# Tuning an antibody against Regulator of G protein signaling 21

An aspartate sits in a surface loop of Regulator of G protein signaling 21, and both chains of the starting antibody Fv gather around it.

Target sequence: MPVKSTPTNAMAWSESMDTLLANQAGLDAFRTFLKSEFSEENVEFWLACEDYKKTESAEKIASKAMMIYSEFIQADAPKEINIDFSTRDLISRNISQPTLKCFDEAQRLIYSLMAKDSFPRFLKSEAYKKLVNSQQDGNHKRWLPFL

Starting antibody: VH: EVQLQQSGPELVKPGASVKMSCKASGYTFIKYNIHWVKQKPGQGLEWIGYIKPKKDSAKYNEKFKGKATLTSDKSSSTAYMELSSLTSEDSAVYYCARLRLNSYWGQGTLVTVSA VL: DIVMTQSPATLSVTPGDRVSLSCRASQSVPNYLHWYRQKSHESPRLLIKYASTLASGIPSRFSGSGSGSDFTLSINSVEPEDVGVYYCQNNFPAEWTFGSGTKLEIK

A model of the two together, with the target as the first chain:
Amino acid sequence: MPVKSTPTNAMAWSESMDTLLANQAGLDAFRTFLKSEFSEENVEFWLACEDYKKTESAEKIASKAMMIYSEFIQADAPKEINIDFSTRDLISRNISQPTLKCFDEAQRLIYSLMAKDSFPRFLKSEAYKKLVNSQQDGNHKRWLPFL
Amino acid sequence: EVQLQQSGPELVKPGASVKMSCKASGYTFIKYNIHWVKQKPGQGLEWIGYIKPKKDSAKYNEKFKGKATLTSDKSSSTAYMELSSLTSEDSAVYYCARLRLNSYWGQGTLVTVSA
Amino acid sequence: DIVMTQSPATLSVTPGDRVSLSCRASQSVPNYLHWYRQKSHESPRLLIKYASTLASGIPSRFSGSGSGSDFTLSINSVEPEDVGVYYCQNNFPAEWTFGSGTKLEIK
Repeated sequence: MPVKSTPTNAMAWSESMDTLLANQAGLDAFRTFLKSEFSEENVEFWLACEDYKKTESAEKIASKAMMIYSEFIQADAPKEINIDFSTRDLISRNISQPTLKCFDEAQRLIYSLMAKDSFPRFLKSEAYKKLVNSQQDGNHKRWLPFL
Repeated sequence: EVQLQQSGPELVKPGASVKMSCKASGYTFIKYNIHWVKQKPGQGLEWIGYIKPKKDSAKYNEKFKGKATLTSDKSSSTAYMELSSLTSEDSAVYYCARLRLNSYWGQGTLVTVSA
Repeated sequence: DIVMTQSPATLSVTPGDRVSLSCRASQSVPNYLHWYRQKSHESPRLLIKYASTLASGIPSRFSGSGSGSDFTLSINSVEPEDVGVYYCQNNFPAEWTFGSGTKLEIK
């Protein structure tokens, strides 16, 4: 499906968190909103997993996996994400020899959490209203394909 | 700067309970967990558990379930540990600590259980 | 349960000596092994985090090595202030376990 500079509305944003996360201004607004709710680790984890999956060398895979584990997954991690014990345990068992897919289930769970919980609240927030208003200033709409 | 200030020493009778505090300052309280560690005189360190202020929930070493209860109060940036059904085996120094990234320890609370 | 075994239990040295303290985990703990020093009547102080990373404010004479299940803390020139008990500590994956300790003393 082609991505075009079409007119946007708030309902298109509510249907496509993917579009928001792919755009820097939208992402920045959402991250700021999550920070105000003390849940910015969710989007930071999601982004770290996206970067991790682009990793080319086995050496970098291992180091990046340990960084993500230590920052987001391990019990008492500084940005510990809210996932169930079995998901956390499986990652822990495999972190010594990680694959590019080792965080996929956790990433899916966190995406779903944001989509069902934080994202609907963001769409009703002042941060979102501010973002939408700033994007109605003519030439800046091109980065929001559905907004 | 990050500081963990613990409550003063406690002299208590067997069978009683004691509740001690750990007041945190110099950082955002809910972003880090507070661990508790036991050290009997002349002995090593034994992990009790931690409180997660963000979720108002705790995780315990199995040995201390039923003995220790960990809580926190977000408004005062204070973590608490209560020890129940005290015996002489509970006589120790108890530390609170923030153990991630940089390690910060309280000064310890001496609990003496005297018959 | 993961058991952290430290050796030797006591190490008597002369200032200026290079020393190595051993910590062995009963199961692999990748690099989630940390070293603390506790001086008499003081709280523990972090020296090394993640097996080999020097903690803030710790002198460069301290270093750590190893991964998996065998770890070493090295002091390349012991100073009198280094007297104390050294503990290794594991936090992988969800257990928080301290080793038995190595007492370092000056002859």

Every structure and binding outcome here is a computer prediction, not a measurement. Antibody residues are labelled heavy or light and numbered sequentially along each chain; unlabelled residues are the target's. Each design is made from the best so far, called the template, and compared with it.

## Around target Asp76 and the neighbouring helix

The first design changes heavy Asn33 to Asp. This CDR-H1 asparagine rests against the loop aspartate, Asp76, and hydrogen-bonds to it. Under the mutation, the interface is predicted to become far weaker. No reliable pose emerges, but replacing a hydrogen-bond donor with a negative charge beside Asp76 probably causes repulsion.

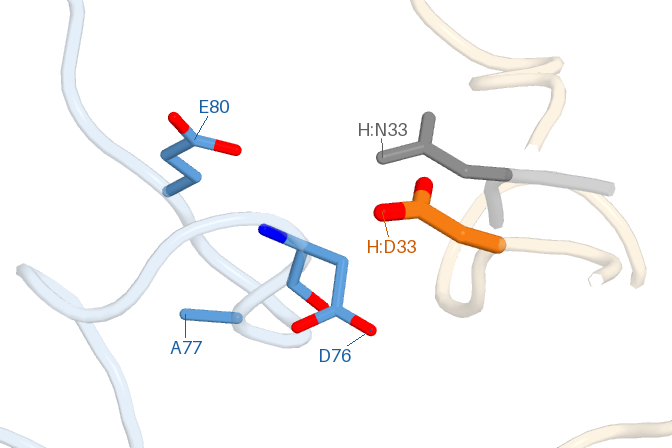
Heavy Asn33 to Asp, with the old side chain gray, the new one orange, and target Asp76, Ala77 and Glu80 blue. Throughout, dashed lines are the polar contacts of just the one model drawn; the discussion ignores those that don't recur across predictions.

Heavy Asn33 to Glu replaces the same partner of Asp76 with a longer acid. This variant seems, as modelled, to bind far less strongly than the template. Its placement is uncertain, and the extra reach apparently offers no escape from the like charge.

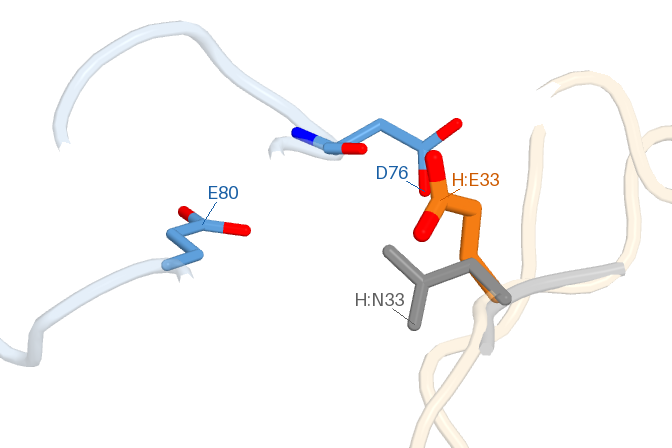
Heavy Asn33 to Glu, laid onto the earlier pose beside target Asp76 and Glu80.

The next design combines heavy Ile30 to Leu, light Tyr32 to Glu and light Pro93 to Trp. The isoleucine touches Phe38; the tyrosine lies against Met66, Tyr69 and Gln74 and hydrogen-bonds to Ser70; the proline only grazes the target. What follows is a large predicted loss of binding, with no trustworthy pose. Losing the well-connected tyrosine is a plausible cause, though no mutation is isolated.

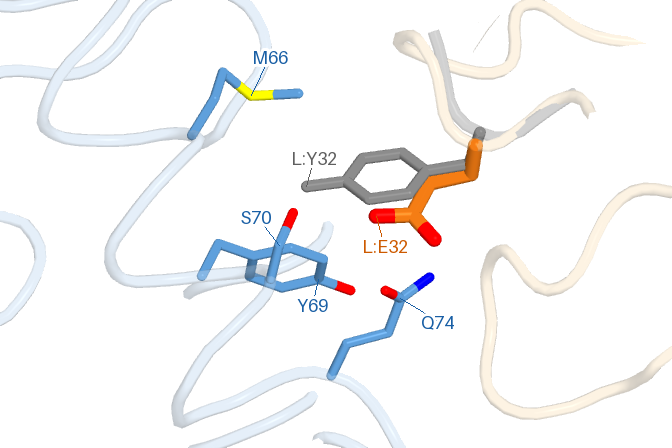
Light Tyr32 to Glu, laid onto the earlier pose near target Met66, Tyr69, Ser70 and Gln74.

Heavy Asn33 to His puts a ring where the amide bonds to Asp76. The computed interface becomes far weaker, and the antibody cannot be placed with confidence. Histidine is not acidic, so charge alone cannot explain all three substitutions. The position seems to need a compact, neutral donor.

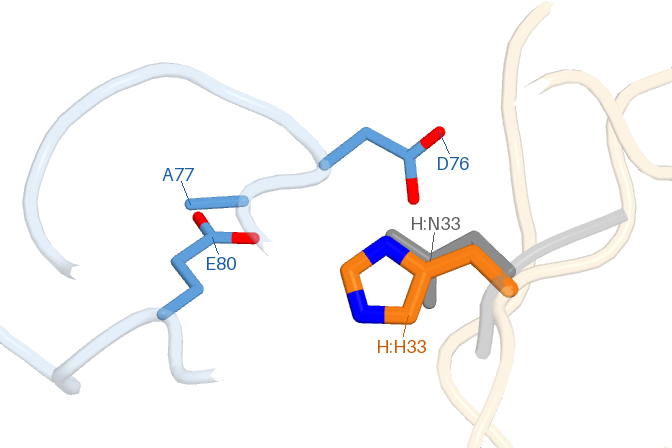
Heavy Asn33 to His, with target Asp76, Ala77 and Glu80.

Heavy Tyr50 to Lys replaces a CDR-H2 ring that leans on Asp76. The variant is predicted to bind far less strongly than the template. Its contacts are unresolved, but a flexible positive charge is apparently no substitute for the ring's shape, even beside an acid.

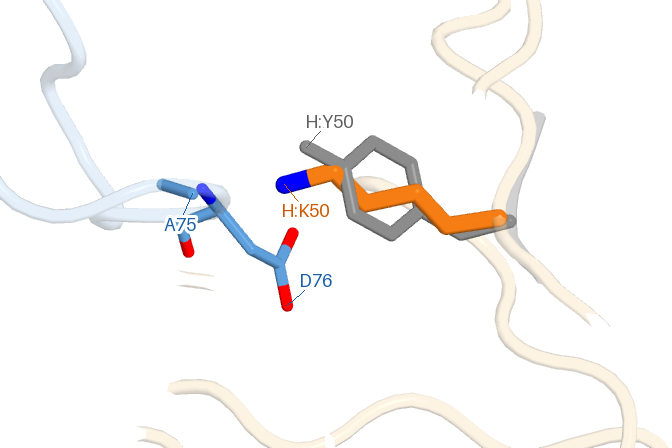
Heavy Tyr50 to Lys, laid onto the earlier pose beside target Ala75 and Asp76.

Light Pro30 to Arg, light Tyr32 to Ala and light Phe92 to Thr come together. The proline touches Met66, the tyrosine reaches from Met66 to Gln74, and the phenylalanine meets Tyr69 and Ile95. Predicted binding is severely impaired, and no dependable pose is found. Removing two aromatic rings probably strips away useful packing, although the effects cannot be separated.

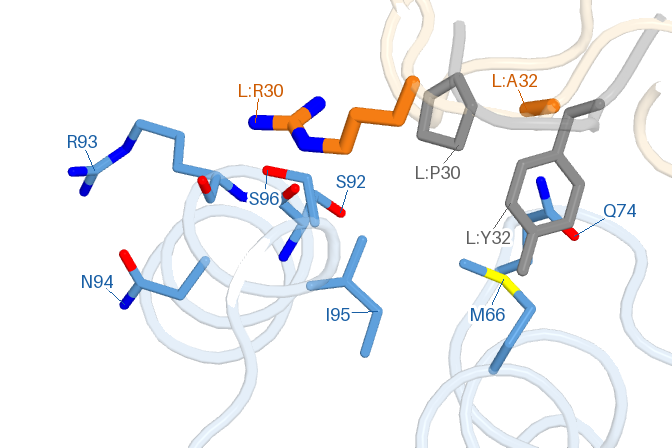
Light Pro30 to Arg and light Tyr32 to Ala, with target residues including Met66, Gln74 and Ile95.

## From target Asp76 to Phe85, and across to Met66

Still working from the starting antibody, a design makes heavy Lys52 to Gln, heavy Ser57 to Asn and heavy Arg100 to Lys. The original lysine forms a salt bridge with Glu80, and the serine has no lasting contact. The arginine lies against Asp76, bonding to Gln74 and the backbones of Ser70 and Asp76. Under these mutations the predicted interface becomes stronger, and all three enter the template.

Heavy Gln52 hydrogen-bonds to Glu80 and joins heavy Asn57 and heavy Lys59 against Phe85. Heavy Lys100 runs along Asp76, Ala77 and Pro78, bonding to the backbone of the latter two. Heavy Asn33 gains a bond to Glu80, while some packing against Phe38 and Asp76 is lost. The gain may come from this refitting of the loop, but the credit belongs to the set.

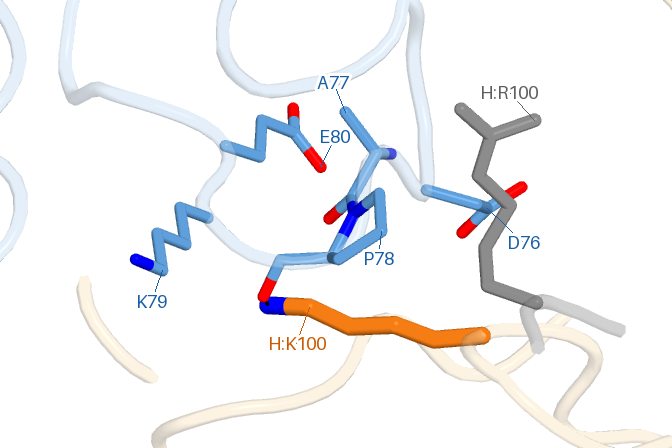
Heavy Arg100 to Lys, with the old antibody laid onto the new pose beside target Asp76 through Glu80.

Heavy Gln52 to Met removes the amide that bonds to Glu80 and touches Phe85. In the prediction, this variant binds less strongly than the template. Methionine rests against Glu80 and Asn82, heavy Tyr50 gains a bond to Arg88, and heavy Asn57 leaves Phe85. Glu80 probably prefers a hydrogen-bond donor to a nonpolar neighbour.

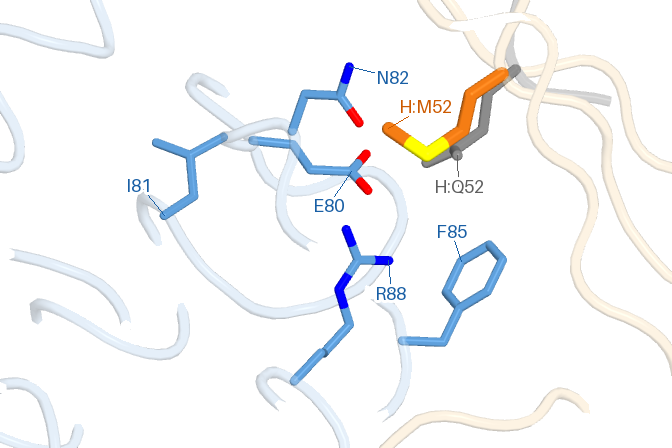
Heavy Gln52 to Met, with target Glu80, Asn82, Phe85 and Arg88.

Light Pro30 to Ile alters a CDR-L1 residue that, in the current template, no longer holds a steady contact. What follows is enhanced predicted binding, and the mutation is carried forward. Isoleucine reaches Met66, whose nonpolar side chain likely suits a branched hydrocarbon.

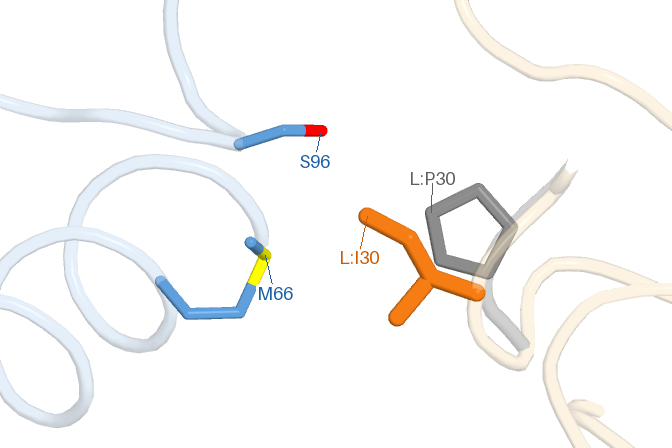
Light Pro30 to Ile, with target Met66 and Ser96.

Heavy Lys100 to Arg restores the original CDR-H3 residue where lysine follows the loop from Asp76 to Pro78. The modelled interface becomes weaker. Arginine bonds to the Asp76 backbone and touches Pro78, but the pose shifts: heavy Tyr50 and heavy Gln52 leave Phe85, although heavy Lys55 gains a salt bridge with Glu41. This reversal isolates a benefit of lysine in this template, perhaps because its smaller tip fits the loop better.

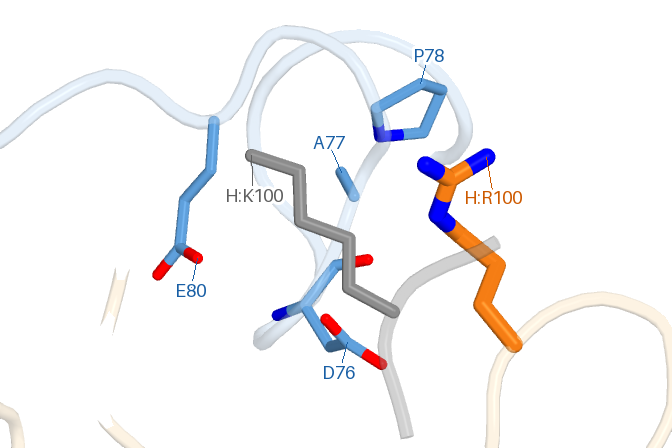
Heavy Lys100 to Arg, with target Asp76, Ala77, Pro78 and Glu80.

## CDR-L3 and the target helices

Light Pro93 to Phe replaces a residue that now touches Ser92 and makes backbone hydrogen bonds with Tyr69 and Ser92. The variant is expected to bind more strongly than the template, and takes its place. Phenylalanine keeps the Ser92 contact without those bonds. The pose shifts so that heavy Tyr50 leaves Phe85, settles against Asp76, and bonds to its backbone and to Glu80. The benefit may therefore be indirect, arising across the interface from the mutation.

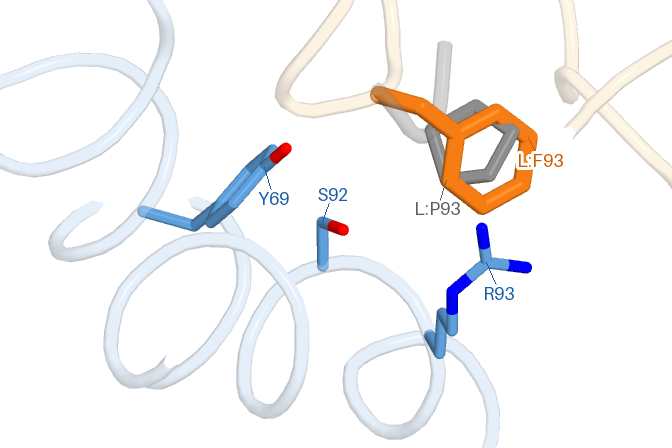
Light Pro93 to Phe, with target Tyr69, Ser92 and Arg93.

Light Asn91 to Pro changes a residue whose backbone bonds to Gln74. The result is a sharp fall in predicted binding. That bond survives, but the antibody shifts and heavy Tyr50 loses its hold on Asp76. Proline's rigid ring may reshape CDR-L3 at a cost that new contacts with Asn82 and Phe85 do not repay.

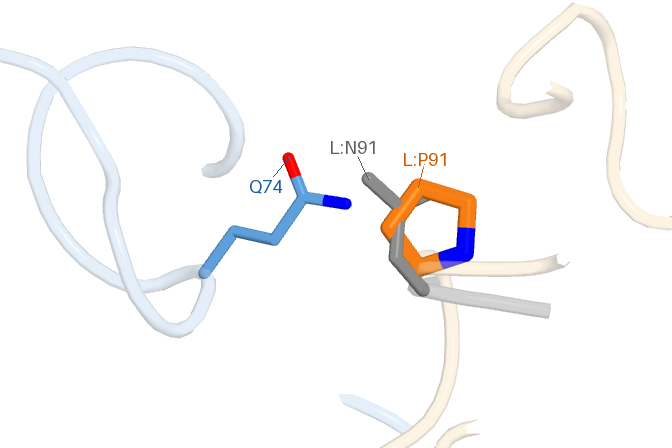
Light Asn91 to Pro, with target Gln74.

Light Phe93 to Leu trades the ring beside Ser92 for a smaller hydrophobic group. Under this mutation the computed interface becomes far weaker. Leucine still touches Ser92, but heavy Tyr50 returns to Phe85, giving up its bonds to Asp76 and Glu80. Since proline gives a similar arrangement, the ring's bulk may be what sustains the template's pose.

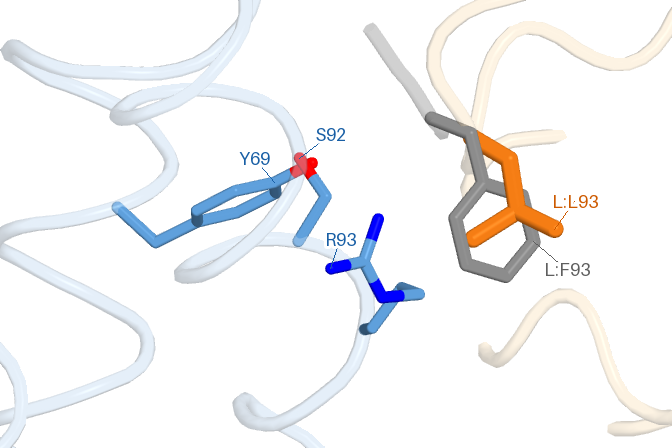
Light Phe93 to Leu, with target Tyr69, Ser92 and Arg93.

Light Glu95 to Asp shortens a side chain lying against Phe85. The modelled variant seems to bind less strongly than the template. Aspartate keeps that contact, while heavy Lys55 loses a bond to the Phe38 backbone. The local contacts do not explain the decline.

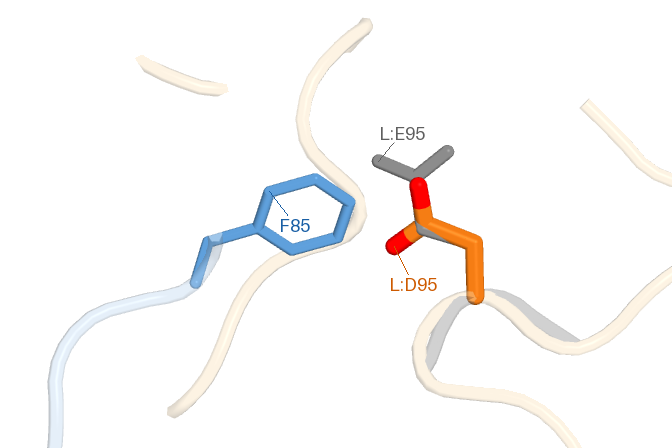
Light Glu95 to Asp, with target Phe85.

Another design joins light Ala55 to Glu, light Phe92 to Leu and light Glu95 to Gln. The alanine has no regular partner, and the original glutamate touches Phe85. The phenylalanine nestles among Met66, Tyr69 and Ile95, with a backbone bond to Tyr69. What follows is a large impairment of predicted binding. Leucine merely brushes Gln74, and neither of the other new residues engages the target steadily. Lost aromatic packing is a likely contributor, though it is not tested alone.

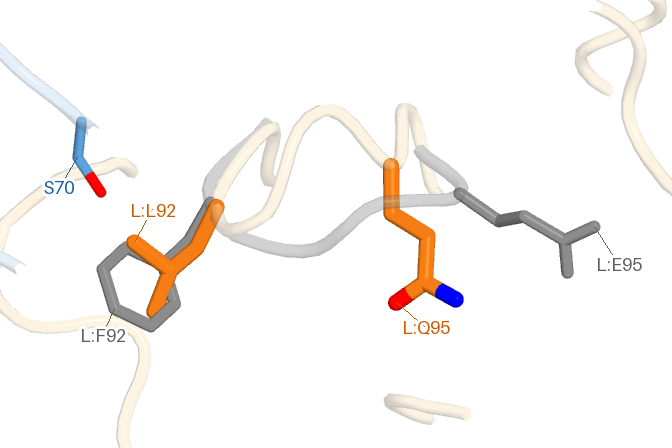
Light Phe92 to Leu and light Glu95 to Gln, with the old antibody laid onto the new pose near target Ser70.

Heavy Asn33 to Ser, light Asn91 to Glu and light Phe92 to Trp together alter the partners of Asp76, Gln74 and the patch around Tyr69, respectively. The interface is predicted to become far weaker, with no credible pose. Serine may be too short, glutamate unwelcome near an acidic loop, or tryptophan too large; this design cannot distinguish among them.

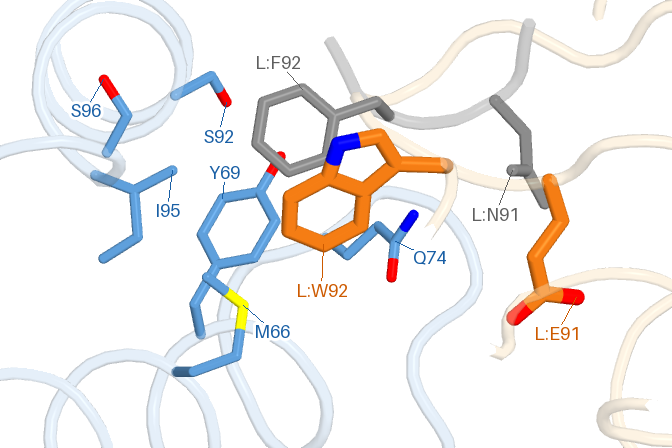
Light Phe92 to Trp and light Asn91 to Glu, with target residues including Met66, Tyr69, Gln74 and Ile95.

## The whole interface

The best design carries heavy Lys52 to Gln, heavy Ser57 to Asn, heavy Arg100 to Lys, light Pro30 to Ile and light Pro93 to Phe. It has a confidently modelled interface and is predicted to bind far more strongly than the starting antibody.

Final sequence: VH: EVQLQQSGPELVKPGASVKMSCKASGYTFIKYNIHWVKQKPGQGLEWIGYIQPKKDNAKYNEKFKGKATLTSDKSSSTAYMELSSLTSEDSAVYYCARLKLNSYWGQGTLVTVSA VL: DIVMTQSPATLSVTPGDRVSLSCRASQSVINYLHWYRQKSHESPRLLIKYASTLASGIPSRFSGSGSGSDFTLSINSVEPEDVGVYYCQNNFFAEWTFGSGTKLEIK

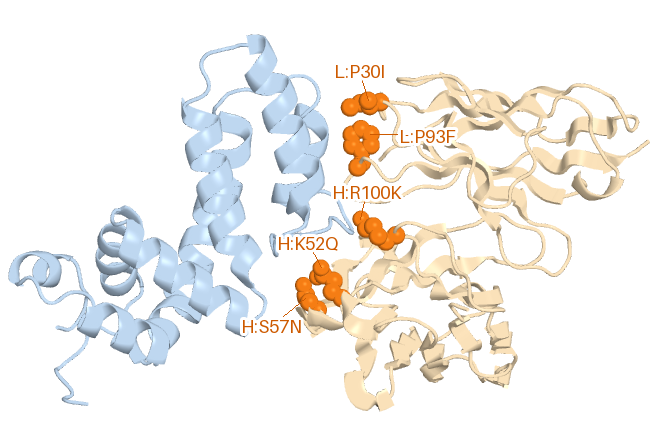
The final complex, with the target pale blue, the antibody pale orange and the mutated side chains as orange spheres.

The predictions favor surrounding Asp76 with hydrogen-bonding and aromatic groups: heavy Asn33, heavy His35, heavy Tyr50 and light Trp96, with lysine preferred to arginine at heavy position 100. Farther along the loop, they favor the amides of heavy Gln52 facing Glu80 and heavy Asn57 facing Asn82, although the latter is never tested alone. Against the helices, they favor hydrophobic side chains: light Ile30 at Met66, light Phe92 among Met66, Tyr69 and Ile95, and light Phe93 at Ser92.

They disfavor acids or histidine at heavy position 33, lysine at heavy 50, methionine at heavy 52, proline at light 91, a shorter acid at light 95, and designs that strip aromatic rings from the light chain's binding face. Even a mutation that keeps its own contact can lower predicted binding, most sharply where heavy Tyr50 also moves away from Asp76.